Side-chain replacements in a minibinder against FAD synthase

The target is FAD synthase from Methanosphaera stadtmanae, or possibly one domain of it.

Target sequence: MASGTFDIIHPGHGFYLSESKKLGGDNAILMVVVATDKTVKNHKRVPIVGEKQRCEMVSMLKGVDEAYVGDEKDPFKIVKEKKPDIITIGPDQNFNPDSLHKSLLKKGLDIKVVKINDYKKFELDSSCKIIRKIKQTDFDMDYLENCQ

Starting binder sequence: SNEAEALLKLLREFSDEMHAQYGSLVEAEFRKERKEFMAALNAGDYERAEDLLMDMIARMYLKFLFQ

Here is the predicted structure of the unmutated complex.
């Protein structure tokens, strides 16, 4: 089970999800939890793409078997319902995998926690970099007015 | 005791990690959970203190991963 915001999709998202699927072996089922709009606003910024559309896009990514929007009320709900064998955390998340694993074991949840430390560098490998480049680009107003 | 010192060290490490990543956004929940942990620890109920600490750690991590 992987997680993230997945606001503006970039190749870094694809690499993280591909590496997450490889950990499950040949018969892996990759489930992805997409952060709610509320969670993104509280921790980062206002998302560009709404949670339902972000989730739909993630569900179409190669190797993704199932995608879900997060639960605002009970963080244990998806883990208890879906019973993942592995939780993957991204390179930008400074969680202690052992602390999460031990805390889940105490709750009766035997789930491996693996940090994906490997990354491929791309010119636009974050939503922030993409947004910055959009803001620095002078678009023709005829172009923007014709997005209808 | 060694058990109390070990549990306090884990709480401090977890608190520092949460503040570094998420700041004040979890302050209210983290504060309430920490109070319950400290009450059990001060009562010498180290099994309950450990259970409360592990529940707090799991819930906070899963909140940031899956909410």
């Amino acid at each position: 089970m992987a997680s993230g915001t997945f606001d503006i999709i970039h190749p870094g998202h694809g690499f993280y999800l591909s590496e997450s699927k490889k950990l499950g072996g040949d018969n892996a089922i990759l489930m992805v939890v997409v952060a709610t709009d509320k969670t993104v606003k509280n921790h980062k910024r206002v998302p560009i793409v709404g949670e339902k559309q972000r989730c739909e896009m993630v569900s179409m990514l190669k190797g993704v078997d199932e995608a879900y929007v997060g639960d605002e009320k009970d963080p244990f709900k998806i883990v208890k319902e879906k019973k993942p064998d592995i939780i993957t955390i991204g390179p930008d998340q400074n969680f202690n995998p052992d602390s999460l694993h031990k805390s889940l074991l105490k709750k009766g949840l035997d789930i491996k926690v693996v940090k994906i430390n490997d990354y491929k560098k791309f010119e636009l490998d974050s939503s922030c970099k993409i947004i910055r480049k959009i803001k620095q680009t002078d678009f023709d107003m005829d172009y923007l007015e014709n997005c209808q | 005791s060694n058990e109390a010192e070990a549990l306090l060290k884990l709480l401090r490490e977890f608190s520092d990690e949460m503040h570094a990543q998420y700041g004040s956004l979890v302050e209210a929940e983290f504060r309430k959970e920490r109070k319950e942990f400290m009450a059990a620890l001060n009562a010498g109920d180290y099994e309950r203190a450990e259970d409360l600490l592990m529940d707090m750690i799991a819930r906070m991590y899963l909140k940031f991963l899956f909410q």

All structures and outcomes described here come from computation, and none has been measured in an assay.

The first candidate, Y22N/L62M, is predicted to leave affinity about where it is in the starting binder, which serves as the template. In the binder's first helix, Tyr22 rests against target Phe95, a contact that asparagine gives up. In the third helix, Met62 keeps the hold of Leu62 on target Pro75, Phe76, Val79 and Leu104 and also reaches Leu100. This greasy patch appears to accept another flexible nonpolar chain, although a gain and a loss could be cancelling. Neither replacement is kept.

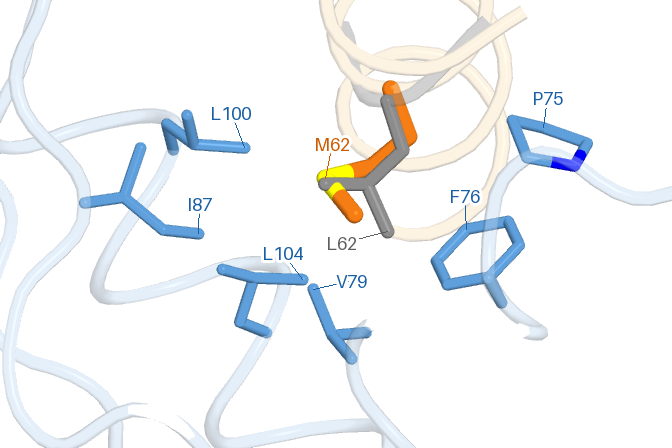
L62M is shown with target Pro75, Phe76, Val79 and Leu104, with the old side chain gray, the new one orange and target residues blue. Throughout, dashed lines are the polar contacts of just the one model drawn; only those that persist from model to model count as bonds in the text.

With R59D/Q67M, predicted binding goes down. Binder position 59 touches target Phe76 as either arginine or aspartate, though its charge is reversed. At the binder's C terminus, Met67 preserves the main-chain hydrogen bonds to target Thr36 and Thr39 but loses those that Gln67 makes to the backbone of Asp71 and Glu72. Methionine has no amide to offer, which may explain the decline, but the two replacements are not tested apart.

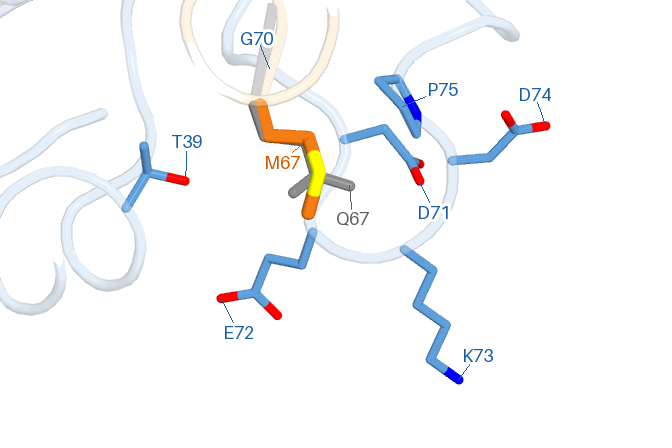
Q67M is shown with target Thr39, Asp71, Glu72, Lys73 and Pro75.

Under L10E/E50D, interaction with the target is predicted to be favored. Binder Leu10 has no lasting contact, whereas Glu10 forms a salt bridge with target Lys102, which binder Met54 now touches as well. The shorter Asp50 retains the salt bridge of Glu50 to target Lys106. An added acid facing a lysine-rich helix is a plausible source of the gain, though the credit belongs to the pair. This candidate becomes the template.

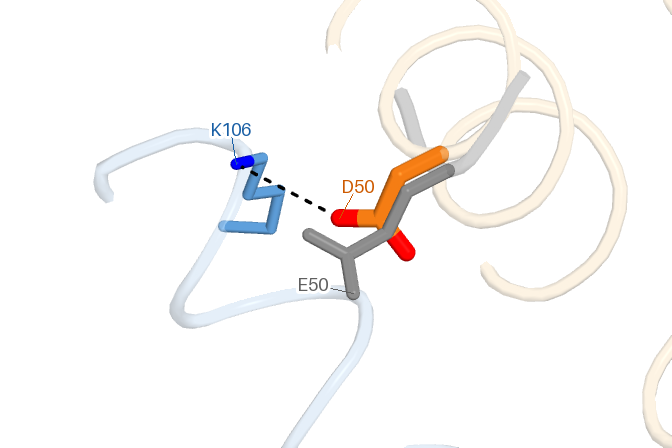
E50D is shown with target Lys106.

For F66L, the computed verdict on binding is neutral. Binder Phe66 lies among target Met1, Ser3, Val33, Ile78, Val79 and Ile87, and its main chain bonds to that of Asp71. Leucine keeps only Met1, Val33 and Ile78, while new contacts appear elsewhere, including binder Leu25 with target His43. A smaller hydrophobic group seems to suffice here, but the template keeps Phe66.

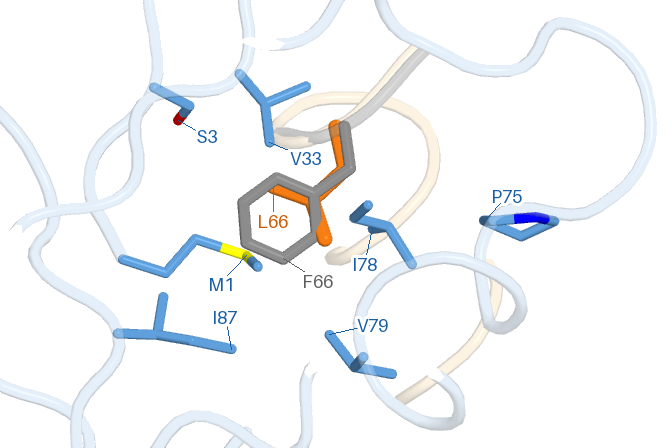
F66L is shown with target Met1, Val33, Ile78, Val79 and Ile87.

With E10F/E47K in place, predicted binding falls. Binder Phe10 merely grazes target Ser99 and cannot replace the salt bridge from Glu10 to Lys102. Binder Glu47 pairs with target Lys106 in the template, whereas Lys47 finds no regular partner and brings positive charge near a positive surface. Either change could be responsible, and both suggest that this edge of the site prefers acids.

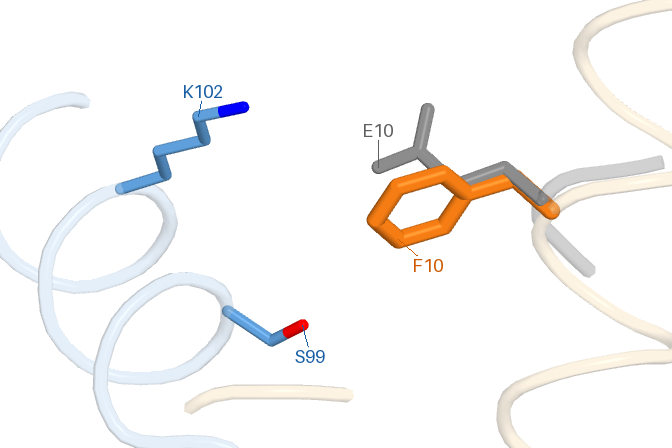
E10F is shown with target Ser99 and Lys102.

With L62F/L65E, the binder is expected to hold the target less firmly. Binder Phe62 meets the same target residues as leucine, but with a bulkier, stiffer group. Binder Glu65 hydrogen-bonds to target Ser3 and Gln93, giving up the nonpolar contact of Leu65 with Phe95. Crowding at 62 or the cost of stripping water from a charge at 65 could each account for the loss.

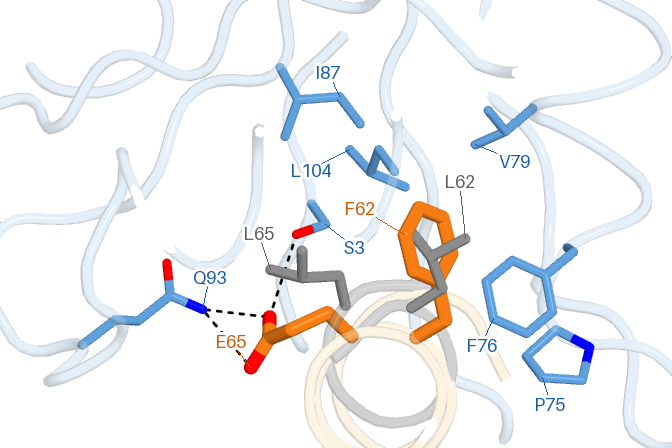
L62F/L65E is shown with target Ser3, Pro75, Phe76, Val79, Gln93 and Leu104.

The L11F replacement has essentially no effect on predicted affinity. Neither leucine nor phenylalanine at this position in the binder's first helix makes a sustained contact with the target. Binder Glu17 newly touches target Phe95, to no evident benefit, and Leu11 stays.

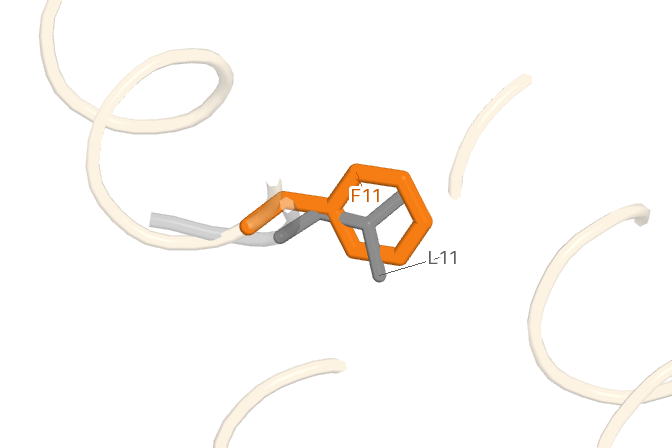
L11F is shown with no target residue near enough to draw.

With Y61V, modelled binding stays put. Binder Tyr61 lies against target Phe95, Ser99 and Leu100, and valine keeps the phenylalanine and leucine while losing the serine. The nonpolar contact therefore seems to matter more than the ring or its hydroxyl. The template retains tyrosine.

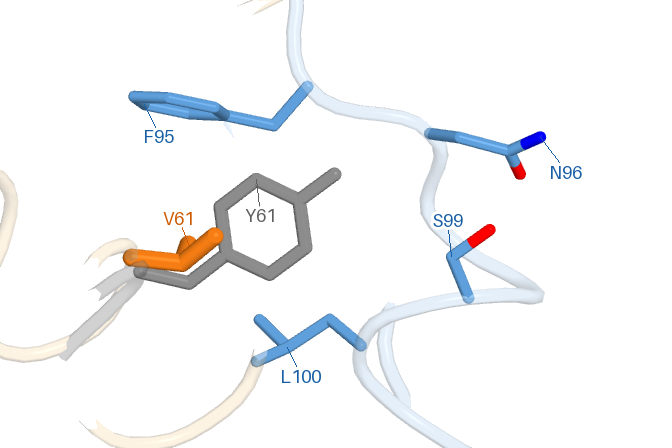
Y61V is shown with target Phe95, Ser99 and Leu100.

Under F66E, interaction with the target is predicted to be disfavored. Binder Glu66 still touches target Val33 but leaves the rest of the phenylalanine's pocket, meeting Ala35 and bonding through its main chain to Thr5. Its neighbors shift too: binder Leu65 loses its hydrogen bond to target Ser3, and binder Gln67 its backbone pairing with Thr36. Since leucine is tolerated here, the likely problem is a carboxylate in a hydrophobic pocket.

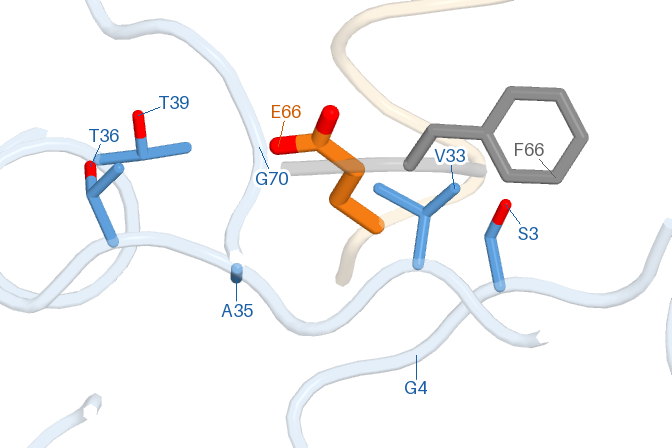
F66E is shown with target Ser3, Val33, Ala35 and Thr36, the old binder overlaid on the new pose.

For M56F, the computed verdict is favorable. Position 56 lies in the binder's third helix, and neither side chain engages the target consistently. The only added contact is between binder Gln67 and target Pro75, so the contacts do not really explain the gain. The ring might steady the helix from within the binder. Phe56 joins Glu10 and Asp50 in the template.

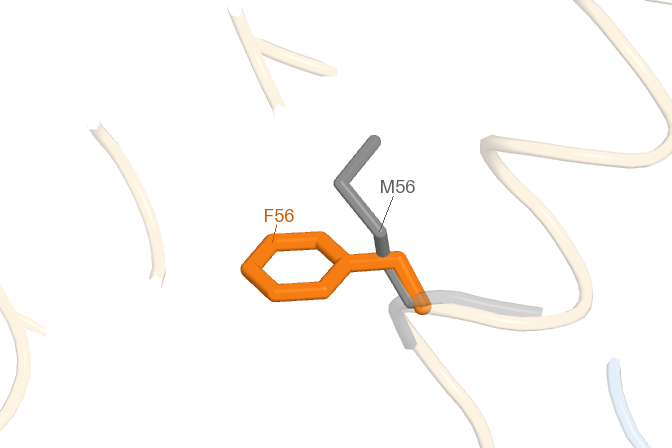
M56F is shown with no target residue near enough to draw.

With E17M/L65M in place, predicted binding stays level. Binder Glu17 hydrogen-bonds to the backbone of target Asn96, and Met17 trades this for contact with Phe95. Binder Met65 keeps the links of leucine to target Ser3 and Phe95 and extends to Ile87 and Ile89. Other contacts lapse, including binder Phe64 with target Phe95, and the pair is not adopted.

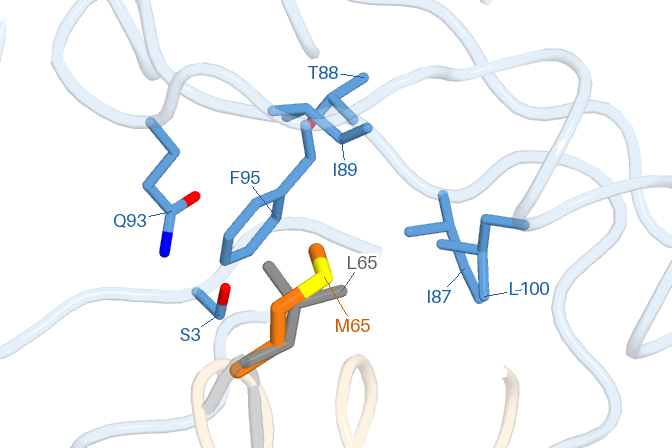
L65M is shown with target Ser3, Ile87, Ile89 and Phe95.

With E17M alone, the binder is expected to hold the target about as firmly as the template does. The hydrogen bond to target Asn96 again gives way to a nonpolar contact with Phe95. The two interactions appear to be of similar worth, and Glu17 remains.

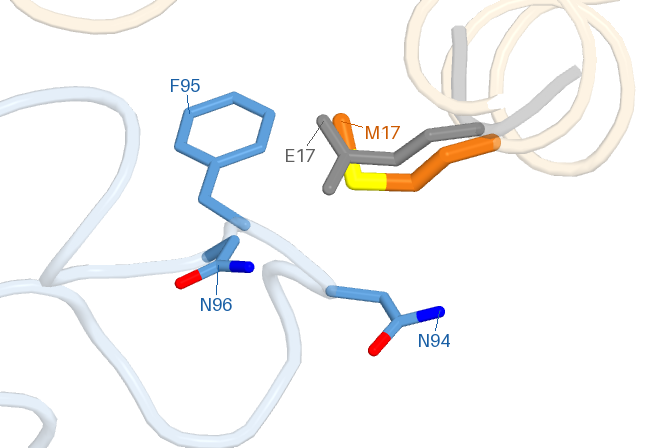
E17M is shown with target Asn94, Phe95 and Asn96.

The L65M replacement alone leaves predicted affinity much the same. Methionine again reaches target Ile87 and Ile89, but binder Leu62 parts from target Val79, and binder Glu17 and Gln67 lose hydrogen bonds to target Asn96 and Asp71, respectively. These losses may offset the longer reach, and Leu65 stays. The neutral result for E17M/L65M thus hides no strong opposing effects.

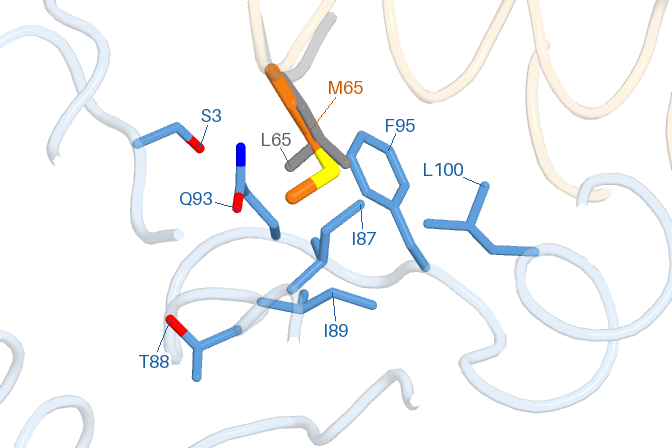
L65M is shown with target Ser3, Ile87, Ile89 and Phe95.

With L52I, modelled binding holds steady. This residue of the binder's third helix has no persistent target contact as either isomer, and the interface is unaltered. The template keeps leucine.

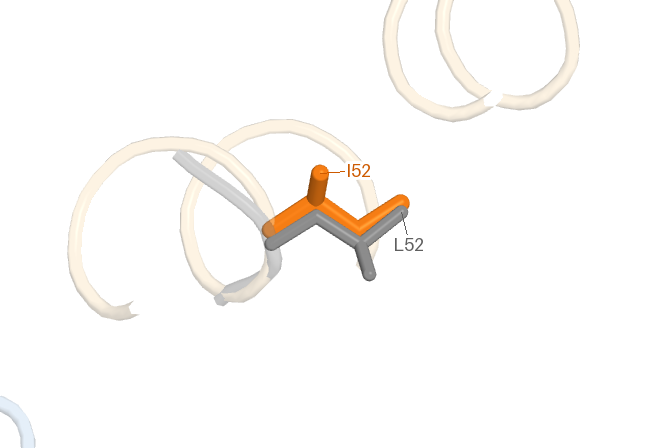
L52I is shown with no target residue near enough to draw.

Under L62Y, interaction with the target is predicted to be strongly disfavored. Binder Leu62 nestles among target Pro75, Phe76, Val79 and Leu104, but the tyrosine variant yields no reliable bound arrangement, so its contacts cannot be described. A rigid ring with a polar hydroxyl probably fits this nonpolar site badly. That reading agrees with the earlier candidates, in which methionine accompanies a neutral outcome and phenylalanine a decline.

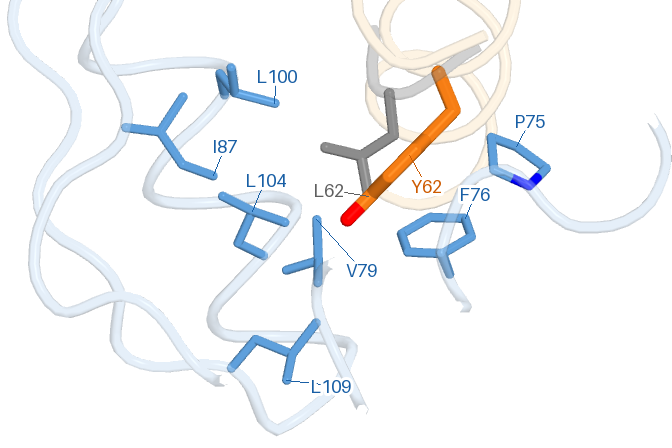
L62Y is shown with target Pro75, Phe76, Val79 and Leu104.

For I57T/A58L, the computed verdict is strongly unfavorable. Binder Ile57 leans on target Ser103, which the smaller, polar threonine only brushes. Binder Ala58 sits against target Phe76 and Ser103, and leucine adds Leu104 and Lys107, yet binder Met54 loses its contact with Ser103. The larger side chain may wedge the facing helices apart, and threonine is also a poorer helix former. Their shares in the loss cannot be separated.

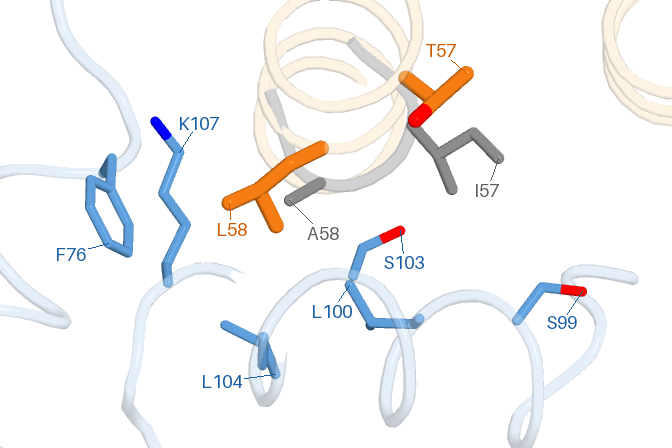
I57T/A58L is shown with target Phe76, Ser103, Leu104 and Lys107.

The best design overall carries L10E/E50D/M56F. It is predicted to bind far better than the starting binder, and its interface is modelled with confidence.

Final binder sequence: SNEAEALLKELREFSDEMHAQYGSLVEAEFRKERKEFMAALNAGDYERADDLLMDFIARMYLKFLFQ

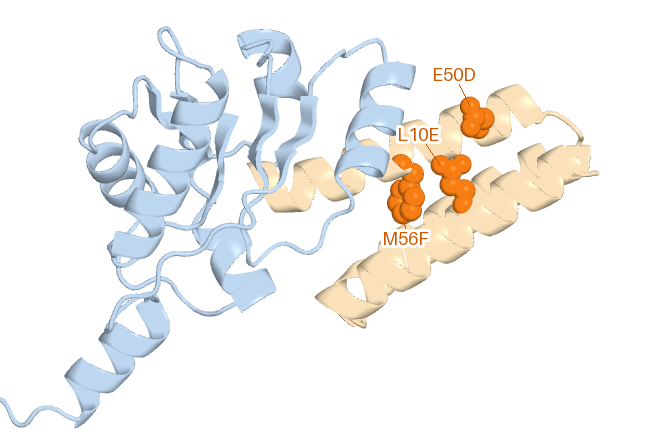
The final complex is shown with the target pale blue, the binder pale orange and the side chains that differ from the start as orange spheres.

The predictions favor a binder whose third helix presents a closely fitted nonpolar face. Position 62 suits leucine, and probably methionine, against target Pro75, Phe76, Val79 and Leu104. Position 66 takes phenylalanine or leucine near target Val33 and Ile78. Beside target Phe95, position 61 accepts tyrosine or valine, position 65 leucine or methionine, and position 17 glutamate or methionine. Ile57 and the small Ala58 are best kept against target Ser103, as is Gln67 for its hydrogen bonds to the target backbone. Phenylalanine is preferred at 56, although it makes no steady target contact.

Along the edge, the predictions favor acids at binder positions 10, 47, 50, 51 and 55, facing target Lys102, Lys106 and Lys107. They argue most directly against tyrosine at 62 and glutamate at 66. On the evidence of paired replacements only, they also discourage removing the acids at 10 and 47, phenylalanine at 62 with glutamate at 65, aspartate at 59 with methionine at 67, and especially threonine at 57 with leucine at 58.